# A minibinder on the surface of a DUF3617 family protein

The surface covered by this 90-residue binder belongs to a DUF3617 family protein from the Telluria group. It combines strands, polar loops, the C-terminal tail and a short helical stretch bearing two arginines. Nothing was measured at the bench: all structures and outcomes here are computed.

Target sequence: MKMVIALFACSAGFALSAPLPQEAWRDLNVRYTIFSGYTLSDRDAPTATDRKLAILVDGPAAEEIFDSIGPDMPSSCSQEKGDRDRQKQGVQCNYTARRAAKGYECWIGLDLRTGKSIPTASC

Starting binder: MEEIREELKKDRPKKLEIKTKGKEIIVYLNKDKKSGLYNFFIKVFDYEDDLHLSIPSAIIPSDYNEGVDKLVEYLNKYFKEEVEEYLKSR

In silico complex, binder last:
């Protein structure tokens, strides 16, 4: 006498195929610096007459920003195969292909005296 | 740090990779064919928080060796411990 036990697993509680909600606000972890000087690589402490903000963004937010500011520059700063750069005024993004999904990074620059978008890095 | 300076001036590599336990620093030493100027571009990967730490100034020298001197000053200012760790471990 063989007893055949048919187990039907009901997978409940998974949000399969459901899109993420369209939220107006999302959490974002960034790094920032407030500085003076020509660019980030030659920066000094901020002064009354030269005060800039640079914000480093990564993760899904950086990918969304990258996708929004196209097109790609003719070549990337690294010149590595698959690396892509984009920029729009003070928004400067890189995609590093060897990091795959983690390859997106964006710098957002702001002149704190004027409120204007400004580049803070260059290649 | 003088070891790096001498190697860069002698070998003129297109890329310098400084790998440490917690970070990887990659320097791309490119020459723009149109302008004839060099462009030393830095990427930093921090393995612990996965953030890009810096992007270089426009180090766009007409002379490669002067560019190397500026790059070494930059590395010494911002990444001295990483360079020292790299040199000790190789």
């Amino acid at each position: 006498m063989k007893m055949v036990i048919a187990l039907f697993a009901c997978s409940a509680g998974f949000a399969l195929s459901a899109p993420l909600p369209q939220e107006a606000w999302r959490d974002l972890n960034v790094r920032y610096t407030i500085f003076s000087g020509y660019t980030l690589s030659d920066r000094d402490a901020p002064t009354a007459t030269d005060r800039k903000l640079a914000i480093l963004v990564d993760g899904p937010a950086a990918e969304e920003i990258f996708d929004s500011i196209g097109p790609d520059m003719p070549s990337s700063c690294s010149q590595e195969k698959g690396d892509r750069d984009r920029q729009k005024q003070g928004v400067q993004c890189n995609y590093t292909a060897r990091r795959a999904a983690k390859g997106y990074e964006c710098w957002i620059g702001l002149d704190l005296r004027t409120g204007k978008s400004i580049p803070t890095a260059s290649c | 740090m003088e070891e790096i300076r001498e190697e860069l001036k002698k070998d003129r590599p297109k890329k310098l990779e400084i790998k440490t336990k917690g970070k990887e620093i990659i320097v791309y030493l490119n020459k723009d064919k149109k302008s004839g100027l060099y462009n030393f571009f830095i990427k930093v990967f921090d393995y612990e928080d996965d953030l890009h730490l810096s992007i270089p100034s426009a180090i766009i020298p007409s002379d490669y060796n002067e560019g190397v001197d500026k790059l070494v000053e930059y590395l010494n200012k911002y990444f001295k411990e990483e360079v020292e760790e790299y040199l000790k471990s190789r």

Each variant is compared with the parent sequence, the best design up to that point. Mutations are always in the binder, and the residues they contact are the target's.

## 1. Tyr28Ile and Pro56Phe

Tyr28, in the binder's strand 2, rests against target Ser78 and Glu80, while Pro56 in strand 4 grazes Ser41, Ala121 and Ser122. The pair is predicted to destabilize the complex greatly. No reliable binding geometry emerges, so the lost aromatic ring and the added bulk are both suspects.

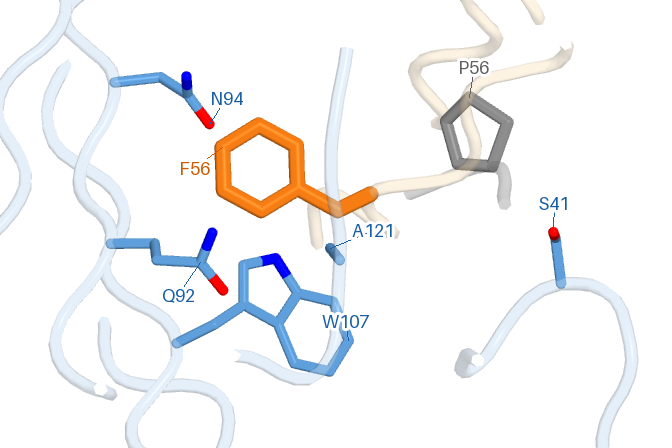
Pro56Phe, overlaid on the earlier pose near target Trp107 and Ala121, with the old side chain gray, the new one orange and target residues blue. Dashes in these pictures mark polar contacts in a single prediction; the text follows the consensus of the predictions, so the two can differ.

## 2. Lys43Ser, Phe45Asp and Ser57Leu

In strand 3, Lys43 forms a salt bridge with target Asp83 and a hydrogen bond to Thr96, and Phe45 lies against Thr96 and Arg99. Loop residue Ser57 brushes Thr39, Ser41 and Ser122. The variant ranks lower and cannot be placed with confidence. Serine and aspartate probably cannot replace the long cation and the broad ring.

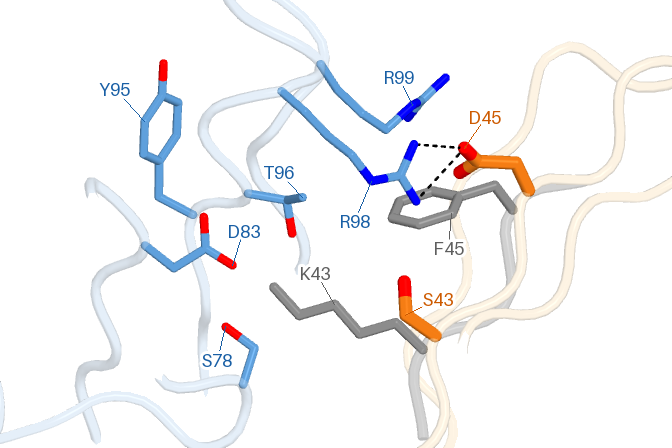
Phe45Asp and Lys43Ser, with target Asp83, Thr96 and Arg99.

## 3. Phe40Tyr and Leu53Glu

Phe40 in strand 3 has no lasting contact, and Leu53 in strand 4 skims target Arg31, Leu56 and Trp107. The result is a predicted gain, and both mutations are kept. Tyr40 meets Ser41 and Glu53 lightly touches Leu56 and Glu105, while binder His52 loses its hydrogen bond to Glu105. Polar groups may suit this edge, though the contacts explain little.

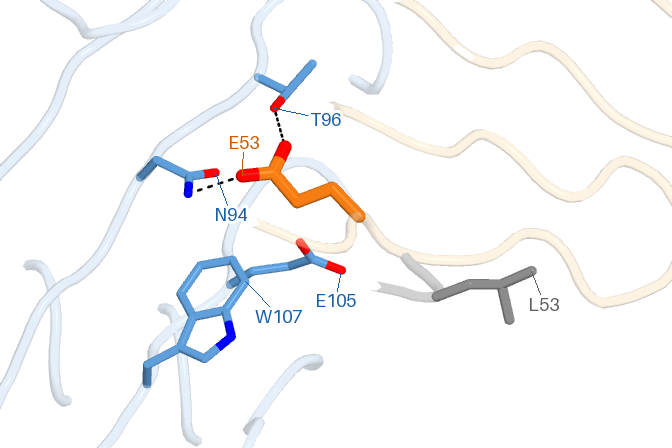
Leu53Glu near target Glu105 and Trp107, with the old binder overlaid on the new pose.

## 4. Asn39Ala and His52Leu

Asn39 in strand 3 contacts target Cys123 and hydrogen-bonds to its backbone; His52 in strand 4 lies against Glu105. Together the mutations give a predicted loss. Ala39 keeps the contact without the bond, and Leu52 only grazes Arg31. Binder Asp49 gains a salt bridge to Arg98, but Asp50 loses its backbone bond to Arg99, suggesting that strand 4 sits less well.

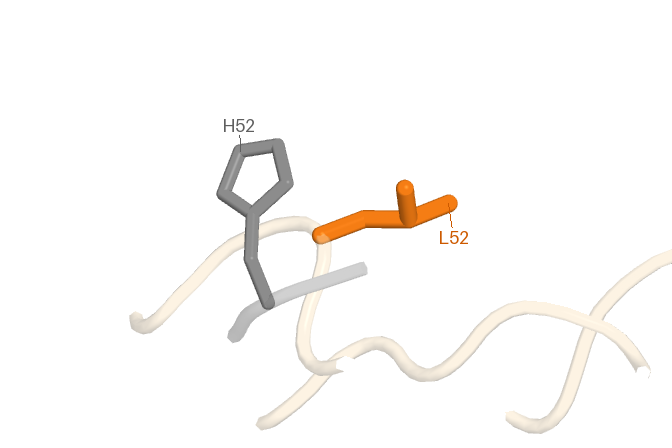
His52Leu, with the old binder overlaid on the new pose and no target residue near enough to draw.

## 5. Tyr47Phe, Leu51Lys and Ala58Gly

Loop residue Tyr47 has no persistent partner, Leu51 in strand 4 brushes target Arg99, and the backbone of loop residue Ala58 hydrogen-bonds to Ser41. This set is predicted to stabilize the complex and enters the parent sequence. Phe47 and Lys51 only graze Arg98 and Arg99, respectively, but Gly58 bonds to both Thr39 and Ser41. Glycine's flexibility may let the backbone fit more closely, although its effect is not isolated.

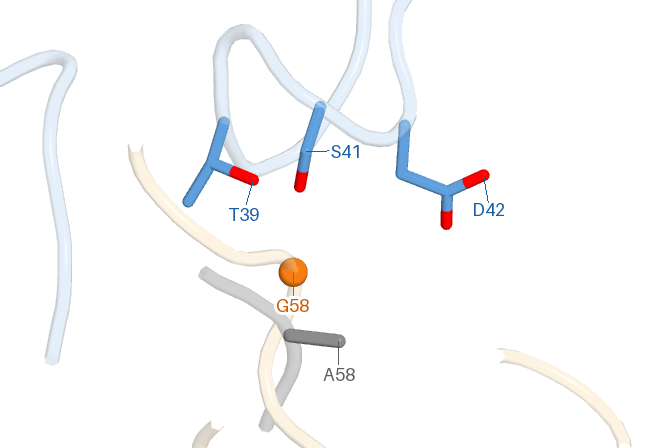
Ala58Gly beside target Thr39, Ser41 and Asp42.

## 6. Lys51Ala, Glu53Leu and Pro56Asn

Along strand 4, Lys51 skims target Arg99, Glu53 now forms a salt bridge with Arg31 and contacts Leu56, and Pro56 nestles against Leu40, Trp107 and Ala121. The variant ranks lower. Ala51 changes little, Leu53 keeps only the Leu56 contact, and Asn56 just reaches Ser41. Losing both an ion pair and nonpolar packing is the likely cost.

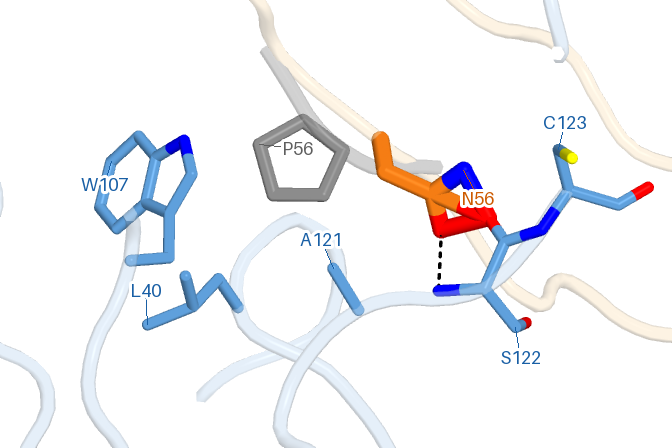
Pro56Asn, with target Leu40, Trp107 and Ala121.

## 7. Phe41Met and Ile59Pro

Phe41 in strand 3 sits against target Cys77 and Cys123, and loop residue Ile59 lightly touches Ser122. The variant ranks higher and becomes the parent sequence. Met41 retains Cys77, Pro59 meets Tyr38, and binder His52 regains its bond to Glu105, although Asn39 loses its bond to Cys123. A pliable methionine or a stiffer loop may help the binder settle.

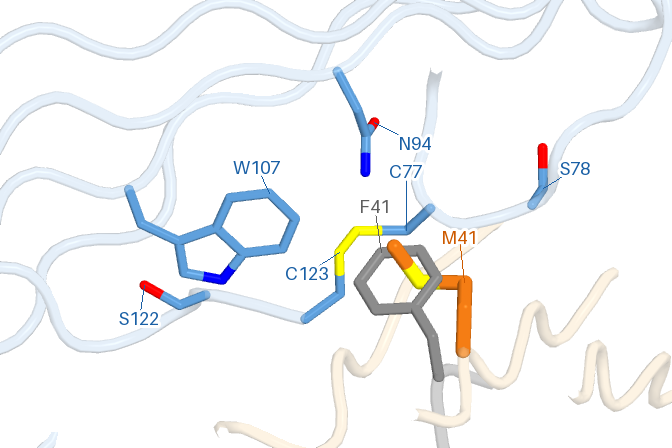
Phe41Met, with target Cys77, Trp107 and Cys123.

## 8. Glu24Tyr, Met41Glu and Phe45Tyr

Glu24 in strand 2 forms a salt bridge with target Arg98, Met41 contacts Cys77, and Phe45 covers Thr96, Arg98 and Arg99. A large predicted loss follows, with no dependable pose. Removing the charge that pairs with Arg98 and placing one against nonpolar Cys77 could each be responsible.

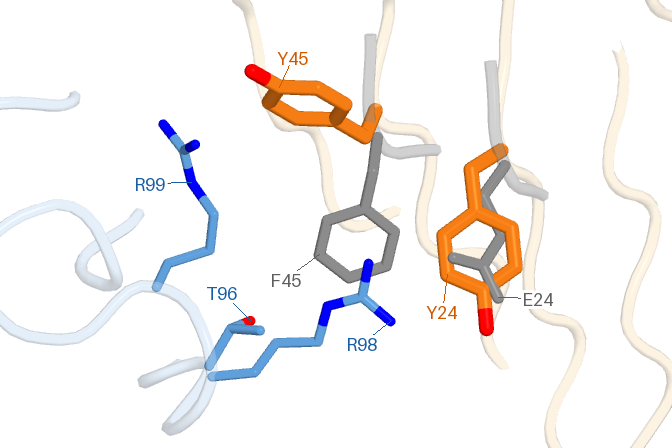
Phe45Tyr and Glu24Tyr, overlaid on the earlier pose near target Thr96, Arg98 and Arg99.

## 9. Tyr40Met, Glu53Asn and Ile55Gln

Tyr40 has no steady partner in this parent sequence, Glu53 pairs with target Arg31, and Ile55 in strand 4 brushes Ser41. The variant ranks far lower. All three new side chains make only glancing contacts, and neutral Asn53 cannot keep the salt bridge. Binder Pro56 and Gly58 also lose their hold on Cys123 and Ser122, respectively, which probably adds to the cost.

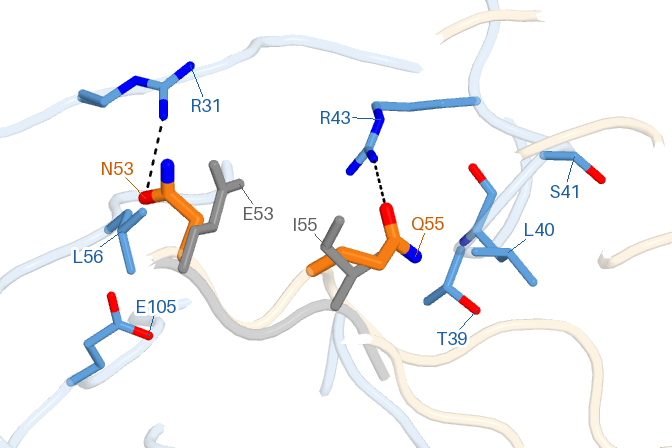
Glu53Asn and Ile55Gln, with target Arg31, Ser41 and Arg43.

## 10. His52Leu, Gly67Phe and Asn76Asp

His52 now lies among target Thr96, Arg99, Gly103 and Glu105, hydrogen-bonding to all but the glycine. Gly67 and Asn76, in helix 2, make no regular contact. The combination is predicted to stabilize the complex, and all three mutations carry forward.

Leu52 touches the same four residues without the hydrogen bonds, suggesting that filling this hollow suffices. In variant 4, with different neighbors, the same leucine missed the site, so its value seems to depend on context. Phe67 and Asp76 stay off the interface but may contribute indirectly.

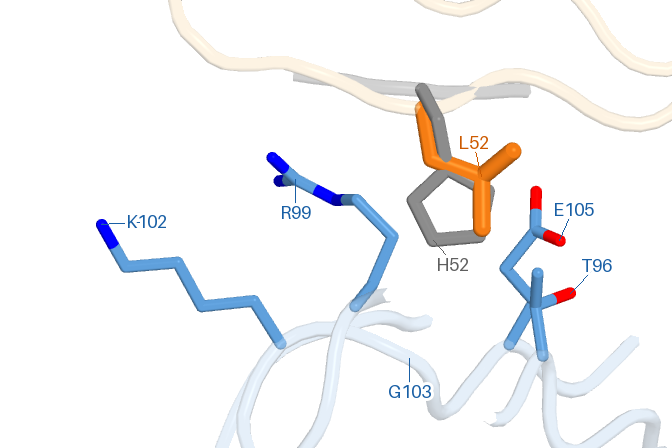
His52Leu among target Thr96, Arg99, Gly103 and Glu105.

## 11. Glu24Arg and Glu53Asp

Glu24 and Glu53 form salt bridges with target Arg98 and Arg31, respectively. These mutations are predicted to destabilize the complex sharply. Arg24 brings a positive charge close to Arg98, and the shorter Asp53, though still paired with Arg31, lies near acidic Glu105. Repulsion at either site is a plausible cause.

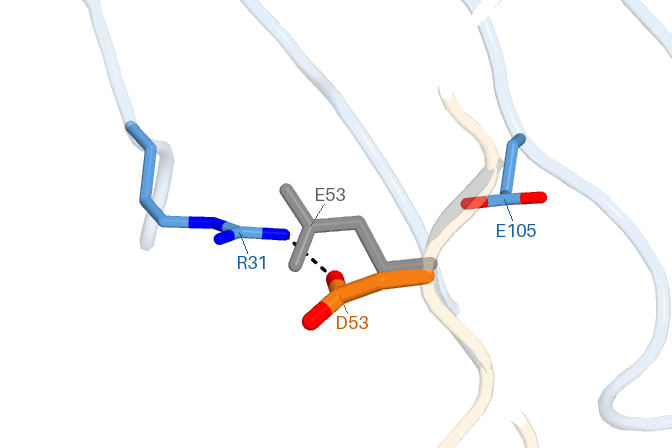
Glu53Asp, with target Arg31 and Glu105.

## 12. Leu52His, Ser54Pro and Pro59Gln

Leu52 fills its hollow, and Pro59 grazes target Tyr38 and Cys123. Ser54 in strand 4 touches Trp107 and bonds to Glu105 through both backbone and side chain. The predicted loss is large. The binder shifts, His52 keeps only Arg99, and Asp50 loses its bonds to that arginine, despite new Gln59 contacts with Ser122. Pro54 meets Arg31, Leu56 and Trp107 but lacks both an amide hydrogen and a hydroxyl, which probably unseats the strand from Glu105.

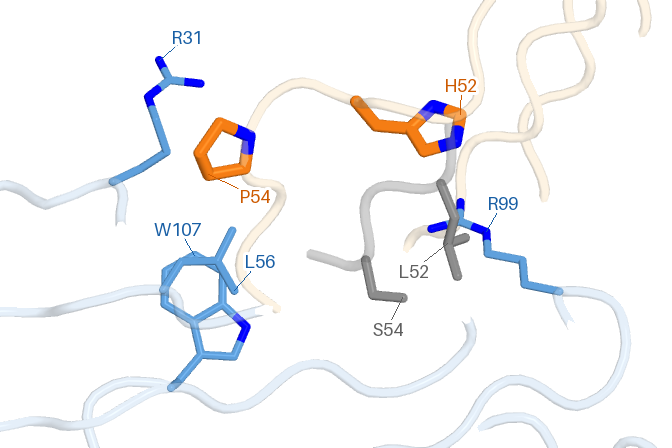
Ser54Pro and Leu52His near target Arg31, Arg99 and Trp107, with the old binder overlaid on the new pose.

## 13. Asn39Val, Phe45Gln and Pro61Tyr

Asn39 contacts target Cys123, Phe45 spans Thr96, Arg98 and Arg99, and loop residue Pro61 has no stable partner. This variant falls far below the parent sequence in rank. Val39 keeps its contact and Tyr61 finds none. Gln45 bonds to Arg98 and touches Arg99 but leaves Thr96, so a hydrogen bond seems a poor trade for the ring's broad face.

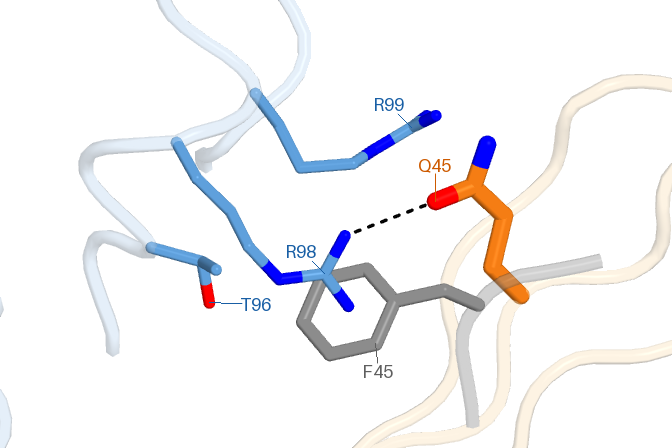
Phe45Gln against target Thr96, Arg98 and Arg99.

## 14. Lys51Gln and Pro56Leu

Lys51 brushes target Arg99, and Pro56 rests on Ala121 and Cys123. The outcome is a predicted loss. Gln51 makes the same light contact, while Leu56 reaches Trp107, Ala121 and Ser122. Binder Asn30 loses its bond to Gln79 and Leu52 leaves Gly103, hinting that proline's compact, rigid ring helps position the rest of the interface.

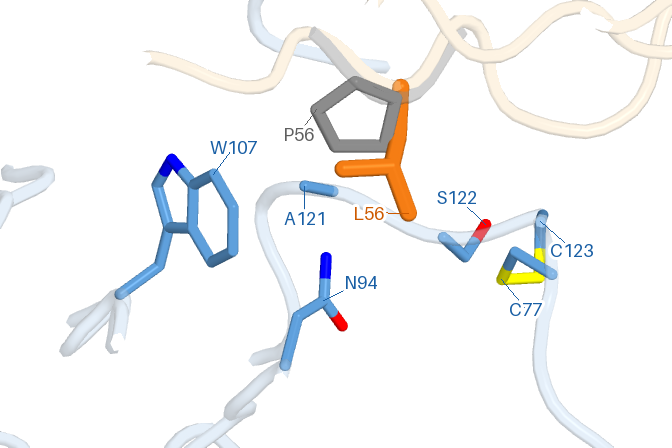
Pro56Leu, with target Trp107, Ala121, Ser122 and Cys123.

## 15. Lys43Leu, Phe45Ile and Ser54Gln

Lys43 engages target Asp83 and Thr96, Phe45 covers Thr96 and the helical arginines, and Ser54 holds Glu105 and Trp107. The variant ranks far lower, and its placement is uncertain. A charge, an aromatic ring and a small hydroxyl side chain disappear together, so their costs cannot be separated.

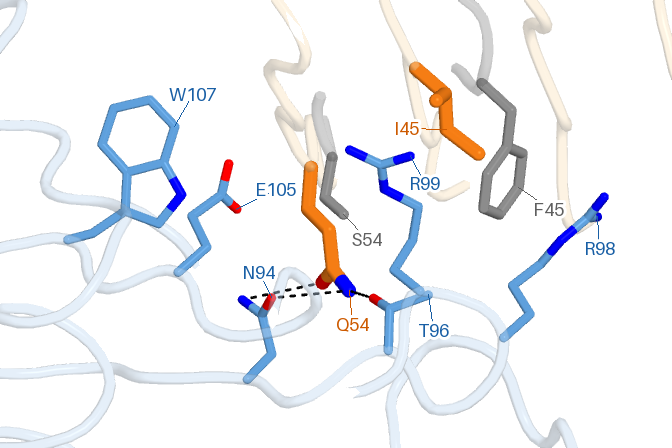
Ser54Gln and Phe45Ile, with target Thr96, Arg99, Glu105 and Trp107.

## 16. Glu24Tyr, Tyr40Thr and Lys51Gln

Glu24 pairs with target Arg98, while Tyr40 and Lys51 skim Ser41 and Arg99, respectively. The complex is predicted to be strongly destabilized. Tyr24 lies against Arg98 without a salt bridge, and Thr40 and Gln51 make only faint contacts. Binder Gly58 also loses its backbone bond to Ser122. The missing ion pair is a likely contributor, as in variants 8 and 11.

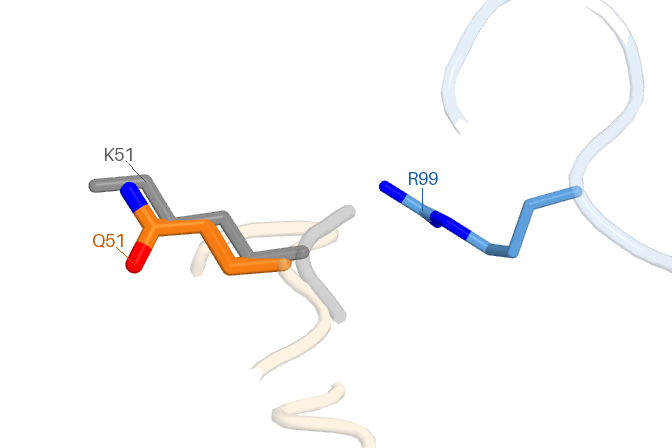
Lys51Gln beside target Arg99.

## What the predictions favor

The best design is variant 10, which also carries the mutations of variants 3, 5 and 7. It ranks far higher than the starting binder, and its predicted interface is confident.

Final binder: MEEIREELKKDRPKKLEIKTKGKEIIVYLNKDKKSGLYNYMIKVFDFEDDKLESIPSGPIPSDYNEFVDKLVEYLDKYFKEEVEEYLKSR

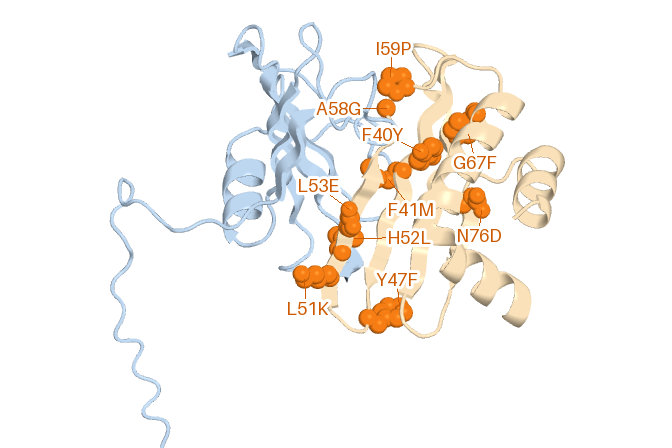
The final complex, with the target pale blue, the binder pale orange and side chains that differ from the start as orange spheres.

Because mutations came in groups, each preference is an inference. The predictions favor complementary charges: binder Glu24 for target Arg98, Glu53 for Arg31, and Lys43 for Asp83. Binder Lys15 with Glu80, and Asp50 with Arg99 and Lys102, follow the same pattern but were never varied.

Packing appears to suit binder Phe45 over target Thr96 and the helical arginines, Leu52 in the neighboring hollow, Met41 on Cys77, Tyr28 on Ser78 and Glu80, and compact Pro56 against the tail. Small residues supply close hydrogen bonds, with binder Ser54 bonding to Glu105, Ser57 to Thr39 and Ser41, and Gly58 to Ser122.

The changes to avoid are those that accompany predicted losses: removing the charge at binder position 24, 43 or 53, placing like charges together, replacing Phe45 or Pro56, and putting proline or a longer side chain at position 54.